# Mutating a nanobody against a Hymenobacter DUF5063 protein

The target was a DUF5063 domain-containing protein from an unclassified Hymenobacter.

Target sequence: MKYVPLVEMLGSESFQRFTTLSRHYCLLIESKEPVVPEAFLKQMQQVLLDLYSAALKLEWIDLQTNVEPEVPKTNLPLILRVIEGKLAAYRYYWSVFDPVSMDDIEPSCGDLHDDLGDIYKELKYSLLVFDLQTADSQENAAWQFKNDFVSHWSDHCINALRALHFFIQKVEN

Starting nanobody sequence: DVQLQASGGGSVQAGGSLRLSCVASQNITGARYMGWYRQVPGSQRERVALISKLIIIYAGSVEGRFTISRDNAKNSIYLQMNNLKPEDSAVYYCRAAYSDLYWGQGTQVTVSS

Predicted structure:
């Protein structure tokens, strides 16, 4: 596995862009400003495209710290209610479990609200850890941003983008 | 909700070996990572070993002596601890990161000189 030094990563334009986009995503989800659902579809489409692109440039660091700070967990049921209030019925979509397996033809019901909520929860946790502003916390967060993207929320992001694309098409056509 | 059941702790002489086990109540292939942590009274809980689909990480103090492994069929991770030292004495905790973060109950490891 190839690693980059932590100091190099934290100072890089790509990492700083990723954290900036992550904060923006979380603020859009958290915002209590009224928004028309169709406008929110477009906001989510754009920010998730930018976020995914930035996440692809994240590098692995060699995690040296053994101290892992804890931060408050996300109240996911509350966040899902906020998302429901923004998106209303723009929620369920069809997919397949493994889209590159030609034998996997059973439809699977995806949930855009859960996709957005899972992305929010994972990014928010790592941002809170990062913002503790100690060397240990920044090292843990930098590692976790990459690991969580690769191992979990990248799939949610792609599924959400596909759903958003088709919901937006329906609204505009 | 995920339950993690840790076992395998005990008392051994320095130089001895122990194997810790952690059984998860959900399919561990769904975890973003799992790991073993330890805590001595009065100190912060520290990471000992971490395993994800792509990466295995060890604390420098245990590298070469401890081995983390995963058995997906048994929904379990393990920590093989060889050449144990008195400073390895601690309560050991299993952790799993699914959508949420979970801790198992601790298992005591005591290494006597």
């Amino acid at each position: 596995m190839k690693y980059v030094p932590l100091v190099e990563m934290l100072g890089s334009e790509s990492f700083q862009r990723f954290t900036t986009l992550s904060r923006h995503y979380c603020l859009l989800i958290e915002s209590k400003e009224p928004v028309v659902p169709e406008a929110f579809l477009k906001q989510m489409q754009q920010v998730l495209l930018d976020l995914y692109s930035a996440a692809l440039k994240l590098e692995w660091i060699d995690l040296q710290t053994n101290v892992e700070p804890e931060v408050p967990k996300t109240n996911l049921p509350l966040i899902l209610r906020v998302i429901e209030g923004k998106l209303a019925a723009y929620r369920y979509y069809w997919s397949v479990f493994d889209p590159v397996s030609m034998d996997d033809i059973e439809p699977s019901c995806g949930d855009l609200h859960d996709d957005l909520g899972d992305i929010y929860k994972e990014l928010k946790y790592s941002l809170l850890v990062f913002d503790l502003q100690t060397a240990d916390s920044q090292e843990n967060a930098a590692w976790q941003f990459k690991n969580d993207f690769v191992s979990h929320w990248s799939d949610h992001c792609i599924n959400a983008l596909r759903a958003l694309h088709f919901f937006i098409q329906k609204v505009e056509n | 909700d995920v339950q993690l059941q840790a076992s395998g702790g005990g008392s051994v002489q320095a130089g001895g070996s122990l194997r810790l086990s952690c059984v998860a109540s959900q399919n561990i292939t769904g975890a973003r990572y799992m790991g073993w942590y330890r805590q001595v009274p009065g100190s912060q809980r520290e990471r000992v070993a971490l395993i994800s689909k792509l990466i295995i990480i060890y604390a420098g103090s245990v590298e070469g002596r401890f081995t983390i492994s995963r058995d997906n069929a048994k929904n379990s991770i393990y920590l093989q601890m060889n050449n144990l030292k008195p400073e390895d004495s601690a309560v050991y905790y299993c952790r799993a990161a699914y959508s949420d973060l979970y801790w198992g109950q601790g298992t005591q490891v005591t290494v006597s000189s």

Residues are numbered sequentially along each chain, without an antibody numbering scheme. All structures and outcomes here were predicted by computation, and none was tested experimentally.

The site on the target spanned loops and helices. One loop carried Trp60, Leu63 and the acidic Glu68 and Glu70, while the helices offered charged Lys121, Glu122 and Asp148, polar Asn147, and aromatic Tyr125 and Trp143.

The starting nanobody met target Glu122 and Asp148 with CDR1, hydrophobic side chains with CDR2, and Glu68, Lys121 and Tyr125 with CDR3. Its framework residues Tyr37, Arg47 and Trp103 also engaged the acidic loop. Each variant was compared with the parent sequence, meaning the best design up to that point.

## Ala59Leu

This CDR2 mutation was predicted to be neutral and was not kept. Alanine had only grazed target Asn66, whereas leucine rested against it, and binder Glu46 gained a hydrogen bond to the same residue. Covering a polar side chain with a hydrophobic one may have offered little reward.

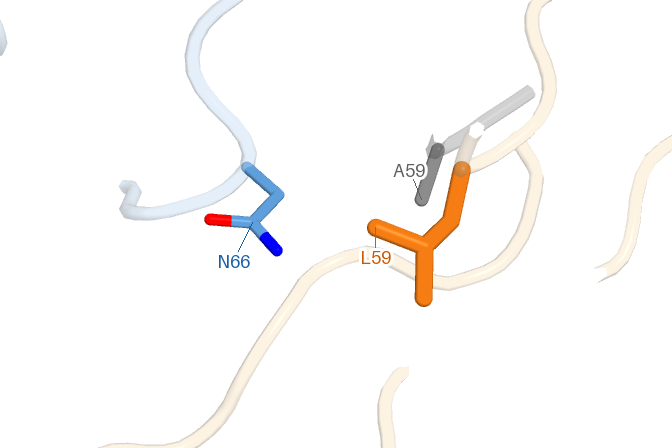
Ala59Leu beside target Asn66, with the old side chain in gray, the new one in orange and the target in blue. Only one of the repeated predictions is pictured each time, with dashes for its possible hydrogen bonds; the discussion ignores those that don't recur across predictions.

## Ser52Val/Ile55Leu

Predicted affinity was far lower with these CDR2 mutations. In the parent sequence, Ser52 lay at the edge of target Asn147, and Ile55 sat against target Met1 and Trp60. The variant could not be placed reliably on the target, so there were no new contacts to explain the loss.

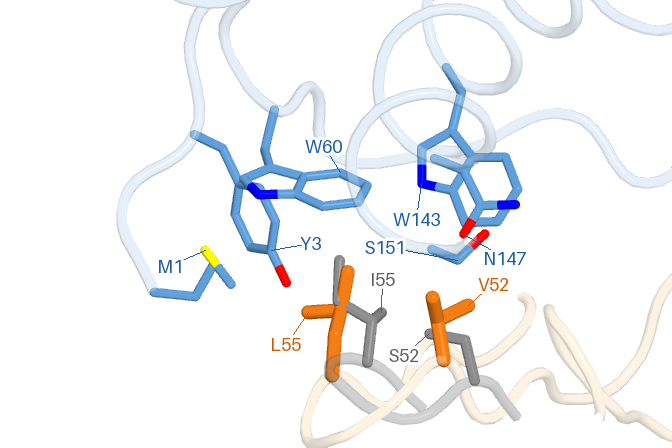
Ser52Val/Ile55Leu with target Met1, Tyr3, Trp60, Trp143, Asn147 and Ser151.

## Arg32Asn

Predicted binding was stronger with this CDR1 mutation, and it entered the parent sequence. Arginine had formed salt bridges with target Glu122 and Asp148 and leaned on His152. Asparagine hydrogen-bonded to the same acids, kept the backbone hydrogen bond to target Asn147 and touched Ser151. Binder Ser99 also moved its hydrogen bond from target Lys121 to Glu122.

Acidic partners do not always favor a positive charge. A compact amide may have satisfied these at a lower cost in lost hydration and flexibility.

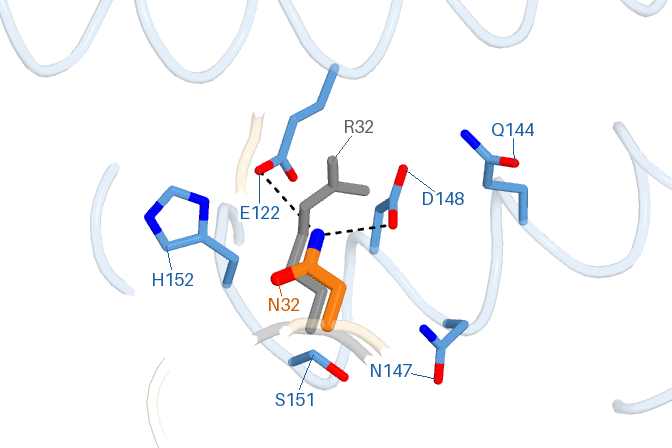
Arg32Asn among target Glu122, Gln144, Asn147, Asp148, Ser151 and His152.

## Leu54Glu

Predicted affinity was essentially unchanged by this CDR2 mutation, so leucine stayed. It had contacted target Val150, and glutamate reached both Val150 and Trp60. The methylene groups of glutamate may have stood in for leucine in this background.

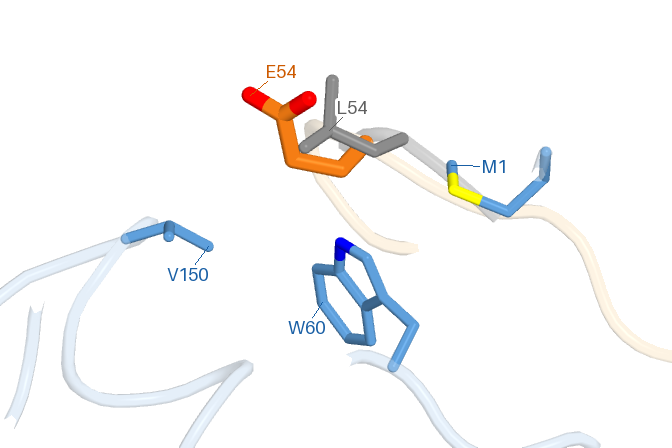
Leu54Glu near target Met1, Trp60 and Val150.

## Leu50Phe/Ser99Asn

This pair was predicted to be strongly deleterious. Leu50 in CDR2 had rested on target Trp143, while Ser99 in CDR3 had touched target Lys121 and hydrogen-bonded to Glu122. Both replacements were larger, making crowding plausible, but no dependable model of the complex emerged to show it.

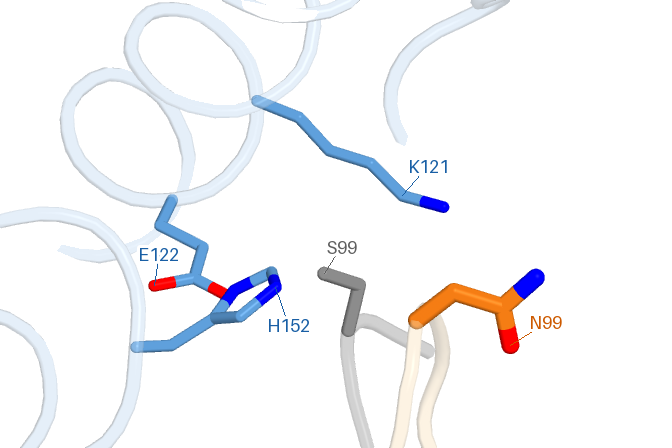
Ser99Asn with target Lys121, Glu122 and His152, the variant overlaid on the pose of the parent sequence.

## Ser99Asp/Leu101Gln

These CDR3 mutations gave weaker predicted binding. Asp99 lost serine's hydrogen bond to target Glu122 and bonded to Lys121 through its backbone. Gln101 stayed against target Tyr125 but lacked leucine's backbone hydrogen bond to Lys73, and binder Asn32 lost its bond to target Asn147. Repulsion between the new aspartate and target Glu122 was one possible cause, though neither mutation was tried alone.

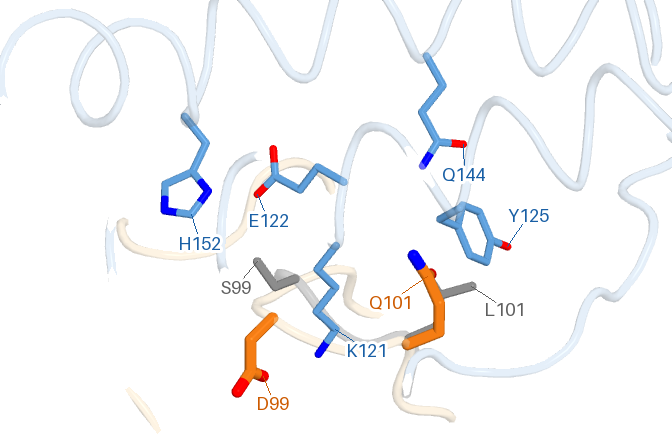
Ser99Asp/Leu101Gln with target Lys121, Glu122, Tyr125, Gln144 and His152.

## Ser52Pro/Leu101Ser

With this pair, predicted affinity fell sharply. Ser52 in the parent sequence now hydrogen-bonded to target Asn147, and proline exchanged that bond for contact with Trp143. The small Ser101 lost target Tyr125 and scarcely reached Lys73. Binder Tyr33 also lost its hydrogen bond to target Glu68, and binder Ile55 left target Trp60, suggesting a disturbance that spread across the interface.

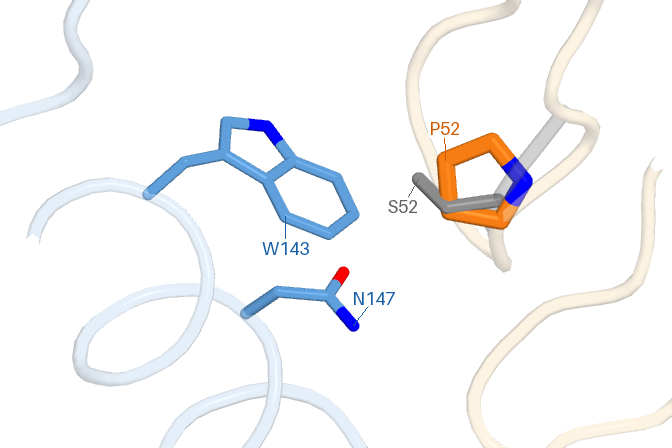
Ser52Pro beside target Trp143 and Asn147.

## Asn32Arg/Ile56Arg

This variant had lower predicted affinity. Arg32 recovered its salt bridges to target Glu122 and Asp148, while CDR2 position 56 made no lasting target contact with either side chain. Hydrogen bonds from binder Lys53 to the target Ser151 backbone and from binder Ser99 to target Glu122 disappeared, and may have been worth more than the salt bridges.

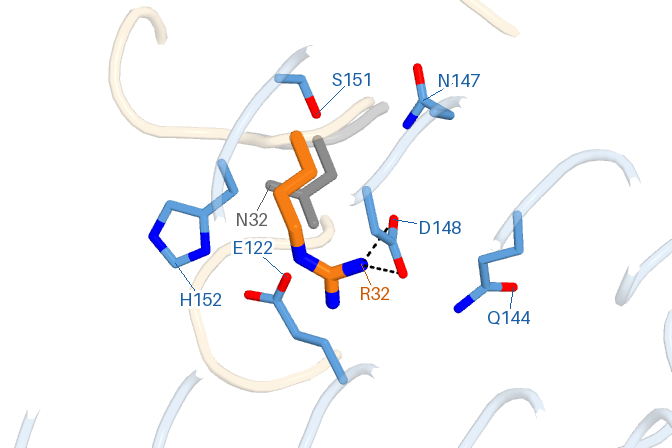
Asn32Arg among target Glu122, Gln144, Asn147, Asp148, Ser151 and His152.

## Ala59Gln/Asp100Thr

Together these mutations were predicted to be neutral, and neither was kept. Gln59 settled against target Asn66. In CDR3, Thr100 gave up aspartate's salt bridge with target Lys121 and touched Lys73. Either that bridge contributed little or the new contacts made up for it.

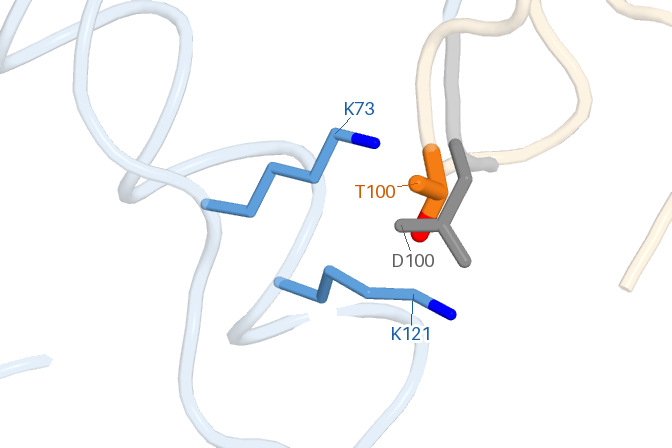
Asp100Thr with target Lys73 and Lys121.

## Ile57Tyr/Ser99Thr

Predicted binding weakened with this pair. Ile57 in CDR2 had contacted target Leu63 and Trp143. Tyrosine kept Leu63 and hydrogen-bonded to the target Thr65 backbone, but lost Trp143. Thr99 lay against target Asp118 and Lys121 without serine's bond to Glu122. Either loss could have outweighed the gains.

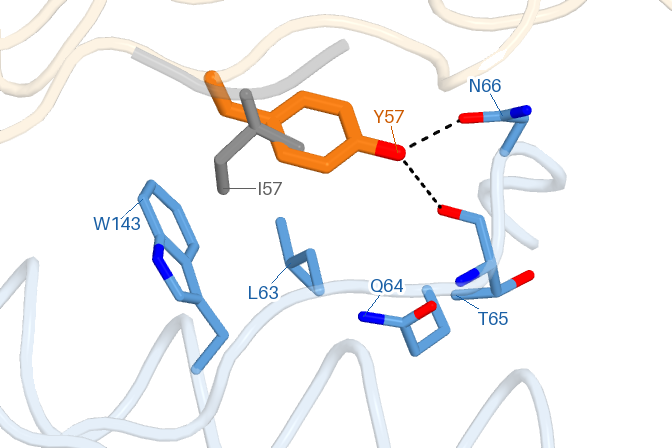
Ile57Tyr with target Leu63, Gln64, Thr65, Asn66 and Trp143.

## Ala59Gly/Arg95Gln

This combination was predicted to be beneficial, and both mutations joined Asn32 in the parent sequence. Gly59 had no persistent target contact, and Gln95 in CDR3 only brushed target Glu68, where arginine had made a salt bridge. Elsewhere, binder Tyr33 gained packing against target Glu68, and the binder Tyr98 backbone bonded to target Lys121. Binder Ser99 lost its bond to target Glu122, and binder Leu101 left target Tyr125.

Contacts at the mutated positions did not explain the gain. The binder's loops may have settled differently.

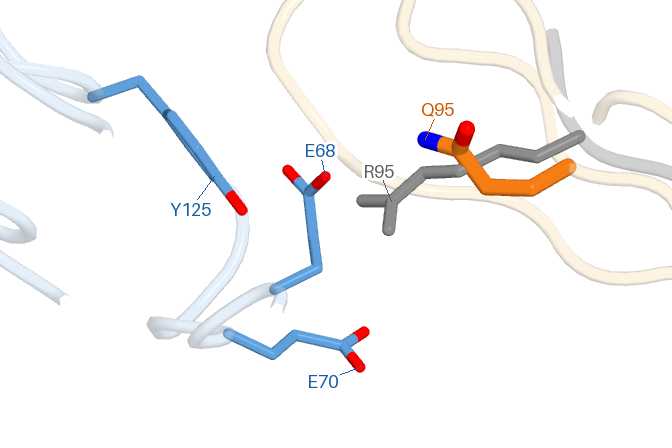
Arg95Gln with target Glu68, Glu70 and Tyr125.

## Leu54Glu/Gln95Arg

Against the new parent sequence, this variant's predicted affinity was lower. Arg95 formed salt bridges with target Glu68 and Glu70, but Glu54 touched target Trp60 in place of Val150. Binder Tyr33 also lost its packing against target Glu68. This variant alone could not separate the effects of the two mutations.

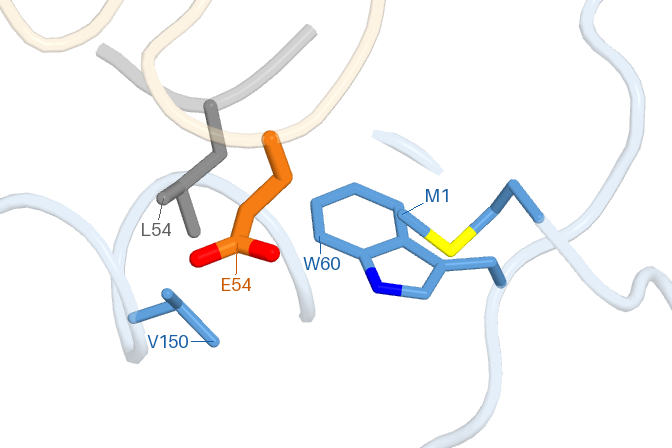
Leu54Glu with target Met1, Trp60 and Val150.

## Asn32Arg

On its own, this reversion was predicted to be deleterious. Arginine made a salt bridge with target Asp148 and contacted Glu122 and His152, but binder Tyr98 lost its backbone bond to target Lys121, and binder Ser99 drew away from target Glu122 and Tyr125. The long side chain may have competed with CDR3 for room.

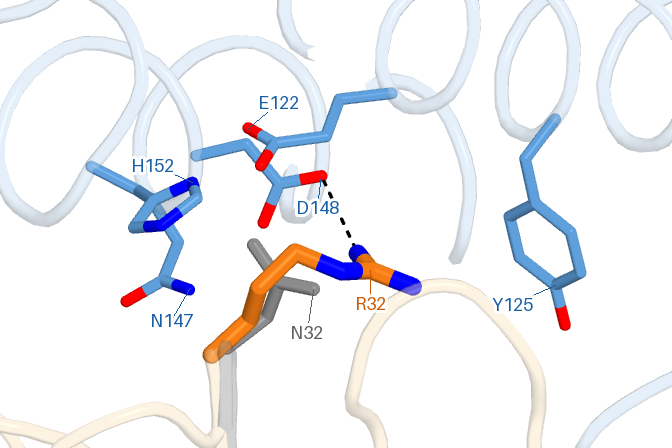
Asn32Arg with target Glu122, Tyr125, Asn147, Asp148 and His152.

## Leu54Glu in the Gly59/Gln95 background

Leu54Glu alone now made predicted binding much weaker. Glutamate touched target Trp60 and lost Val150, which it had retained when the same mutation was neutral. Losing that hydrophobic contact may have mattered, although it hardly explained so large a drop. The milder result for Leu54Glu/Gln95Arg suggested that Arg95 cushioned the change, an example of a mutation's effect depending on the surrounding sequence.

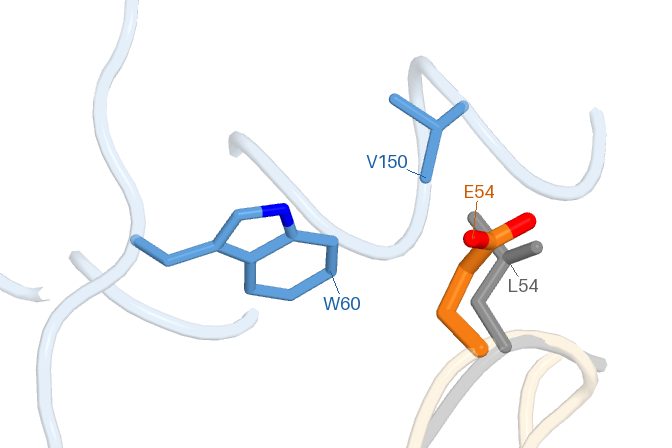
Leu54Glu beside target Trp60 and Val150.

## Gln95Arg/Leu101Lys

Predicted affinity was higher with these CDR3 mutations, and both were carried forward. Arg95 replaced a glancing contact with salt bridges to target Glu68 and Glu70. Leu101 had lain against those acids and bonded through its backbone to target Lys73, whereas Lys101 rested on target Tyr125. Binder Arg47 gained packing against target Leu63 and Glu68.

Added positive charge plausibly suited the acidic loop, and lysine's long hydrocarbon chain can lie along an aromatic ring. The credit belonged to the pair, since neither was tried alone.

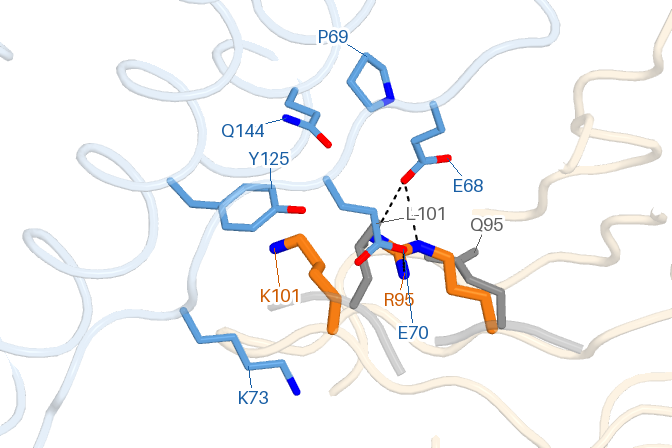
Gln95Arg/Leu101Lys with target Glu68, Pro69, Glu70, Lys73, Tyr125 and Gln144.

## Leu50Phe/Ile57Val

This CDR2 pair was predicted to be highly deleterious. Phe50 kept leucine's contact with target Trp143 and added Leu63, but the shorter Val57 lost Trp143 and hardly reached Leu63. Binder Tyr33 lost a hydrogen bond to target Gln144, and both it and binder Arg47 lost packing against target Glu68. Both replacements were hydrophobic, so shape probably mattered as well.

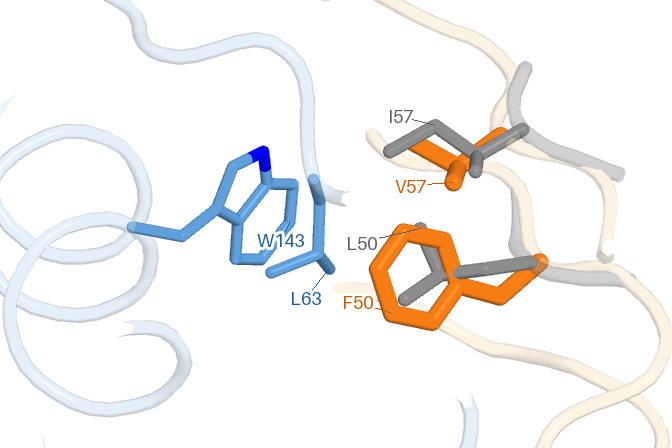
Leu50Phe/Ile57Val with target Leu63 and Trp143.

## Asn32Arg/Ser52Asn

Far weaker predicted binding followed these mutations. Arg32 again formed salt bridges with target Glu122 and Asp148, and Asn52 preserved serine's hydrogen bond to target Asn147. Binder Tyr33 lost its bond to target Gln144 and its packing against Glu68, while binder Gln44 left target Val67. The direction matched earlier Arg32 variants, but the contacts did not clearly account for the size.

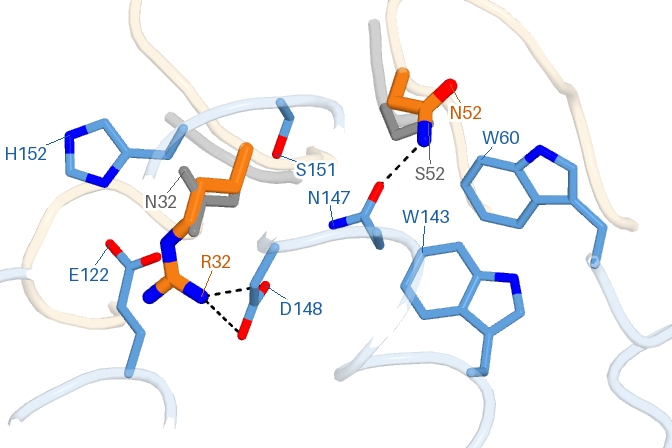
Asn32Arg/Ser52Asn with target Trp60, Glu122, Trp143, Asn147, Asp148, Ser151 and His152.

## The final design and what the target favored

The best design came from the Gln95Arg/Leu101Lys variant. Because position 95 had returned to arginine, it differed from the start by Arg32Asn/Ala59Gly/Leu101Lys. Its predicted binding was far stronger than that of the starting nanobody, and its interface was modelled with confidence.

Final sequence: DVQLQASGGGSVQAGGSLRLSCVASQNITGANYMGWYRQVPGSQRERVALISKLIIIYGGSVEGRFTISRDNAKNSIYLQMNNLKPEDSAVYYCRAAYSDKYWGQGTQVTVSS

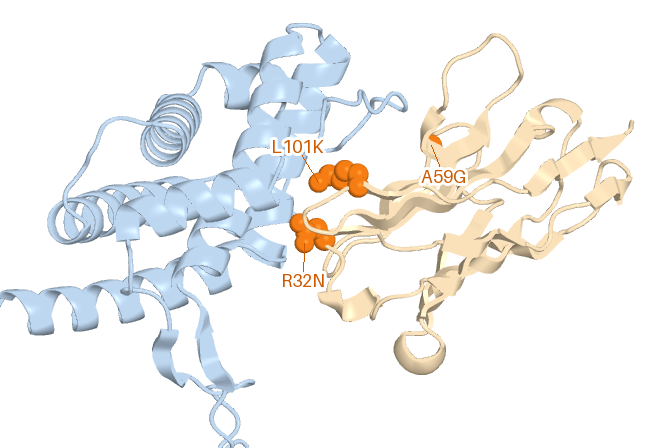
The final complex, with the target in pale blue, the binder in pale orange and side chains that differ from the start as orange spheres.

The predictions favored different partners for the target's acidic regions. Target Glu122 and Asp148 were better served by a compact, neutral asparagine than by arginine at binder position 32, the clearest preference isolated. Target Glu68 and Glu70 were held by positive Arg47 and Arg95 and by hydrogen-bonding Tyr33, Tyr37 and Trp103 on the binder, though only position 95 among these was varied. Binder Lys101, against target Tyr125, and binder Gly59 were favored only as members of pairs.

In CDR2, the predictions favored retaining aliphatic Leu50 and Ile57 against target Trp143, Ile55 against target Met1 and Trp60, and a small polar Ser52 at target Asn147. In CDR3, they favored keeping the small Ser99 beside target Lys121 and Glu122. Every variant altering these positions fared worse, although each carried two mutations.

The changes to avoid, by these predictions, were arginine at binder position 32, glutamate at 54 (neutral at best) and, more tentatively, aromatic side chains at 50 or 57 and anything larger than serine at 52 or 99. An extra salt bridge was not in itself a reliable sign of higher predicted affinity.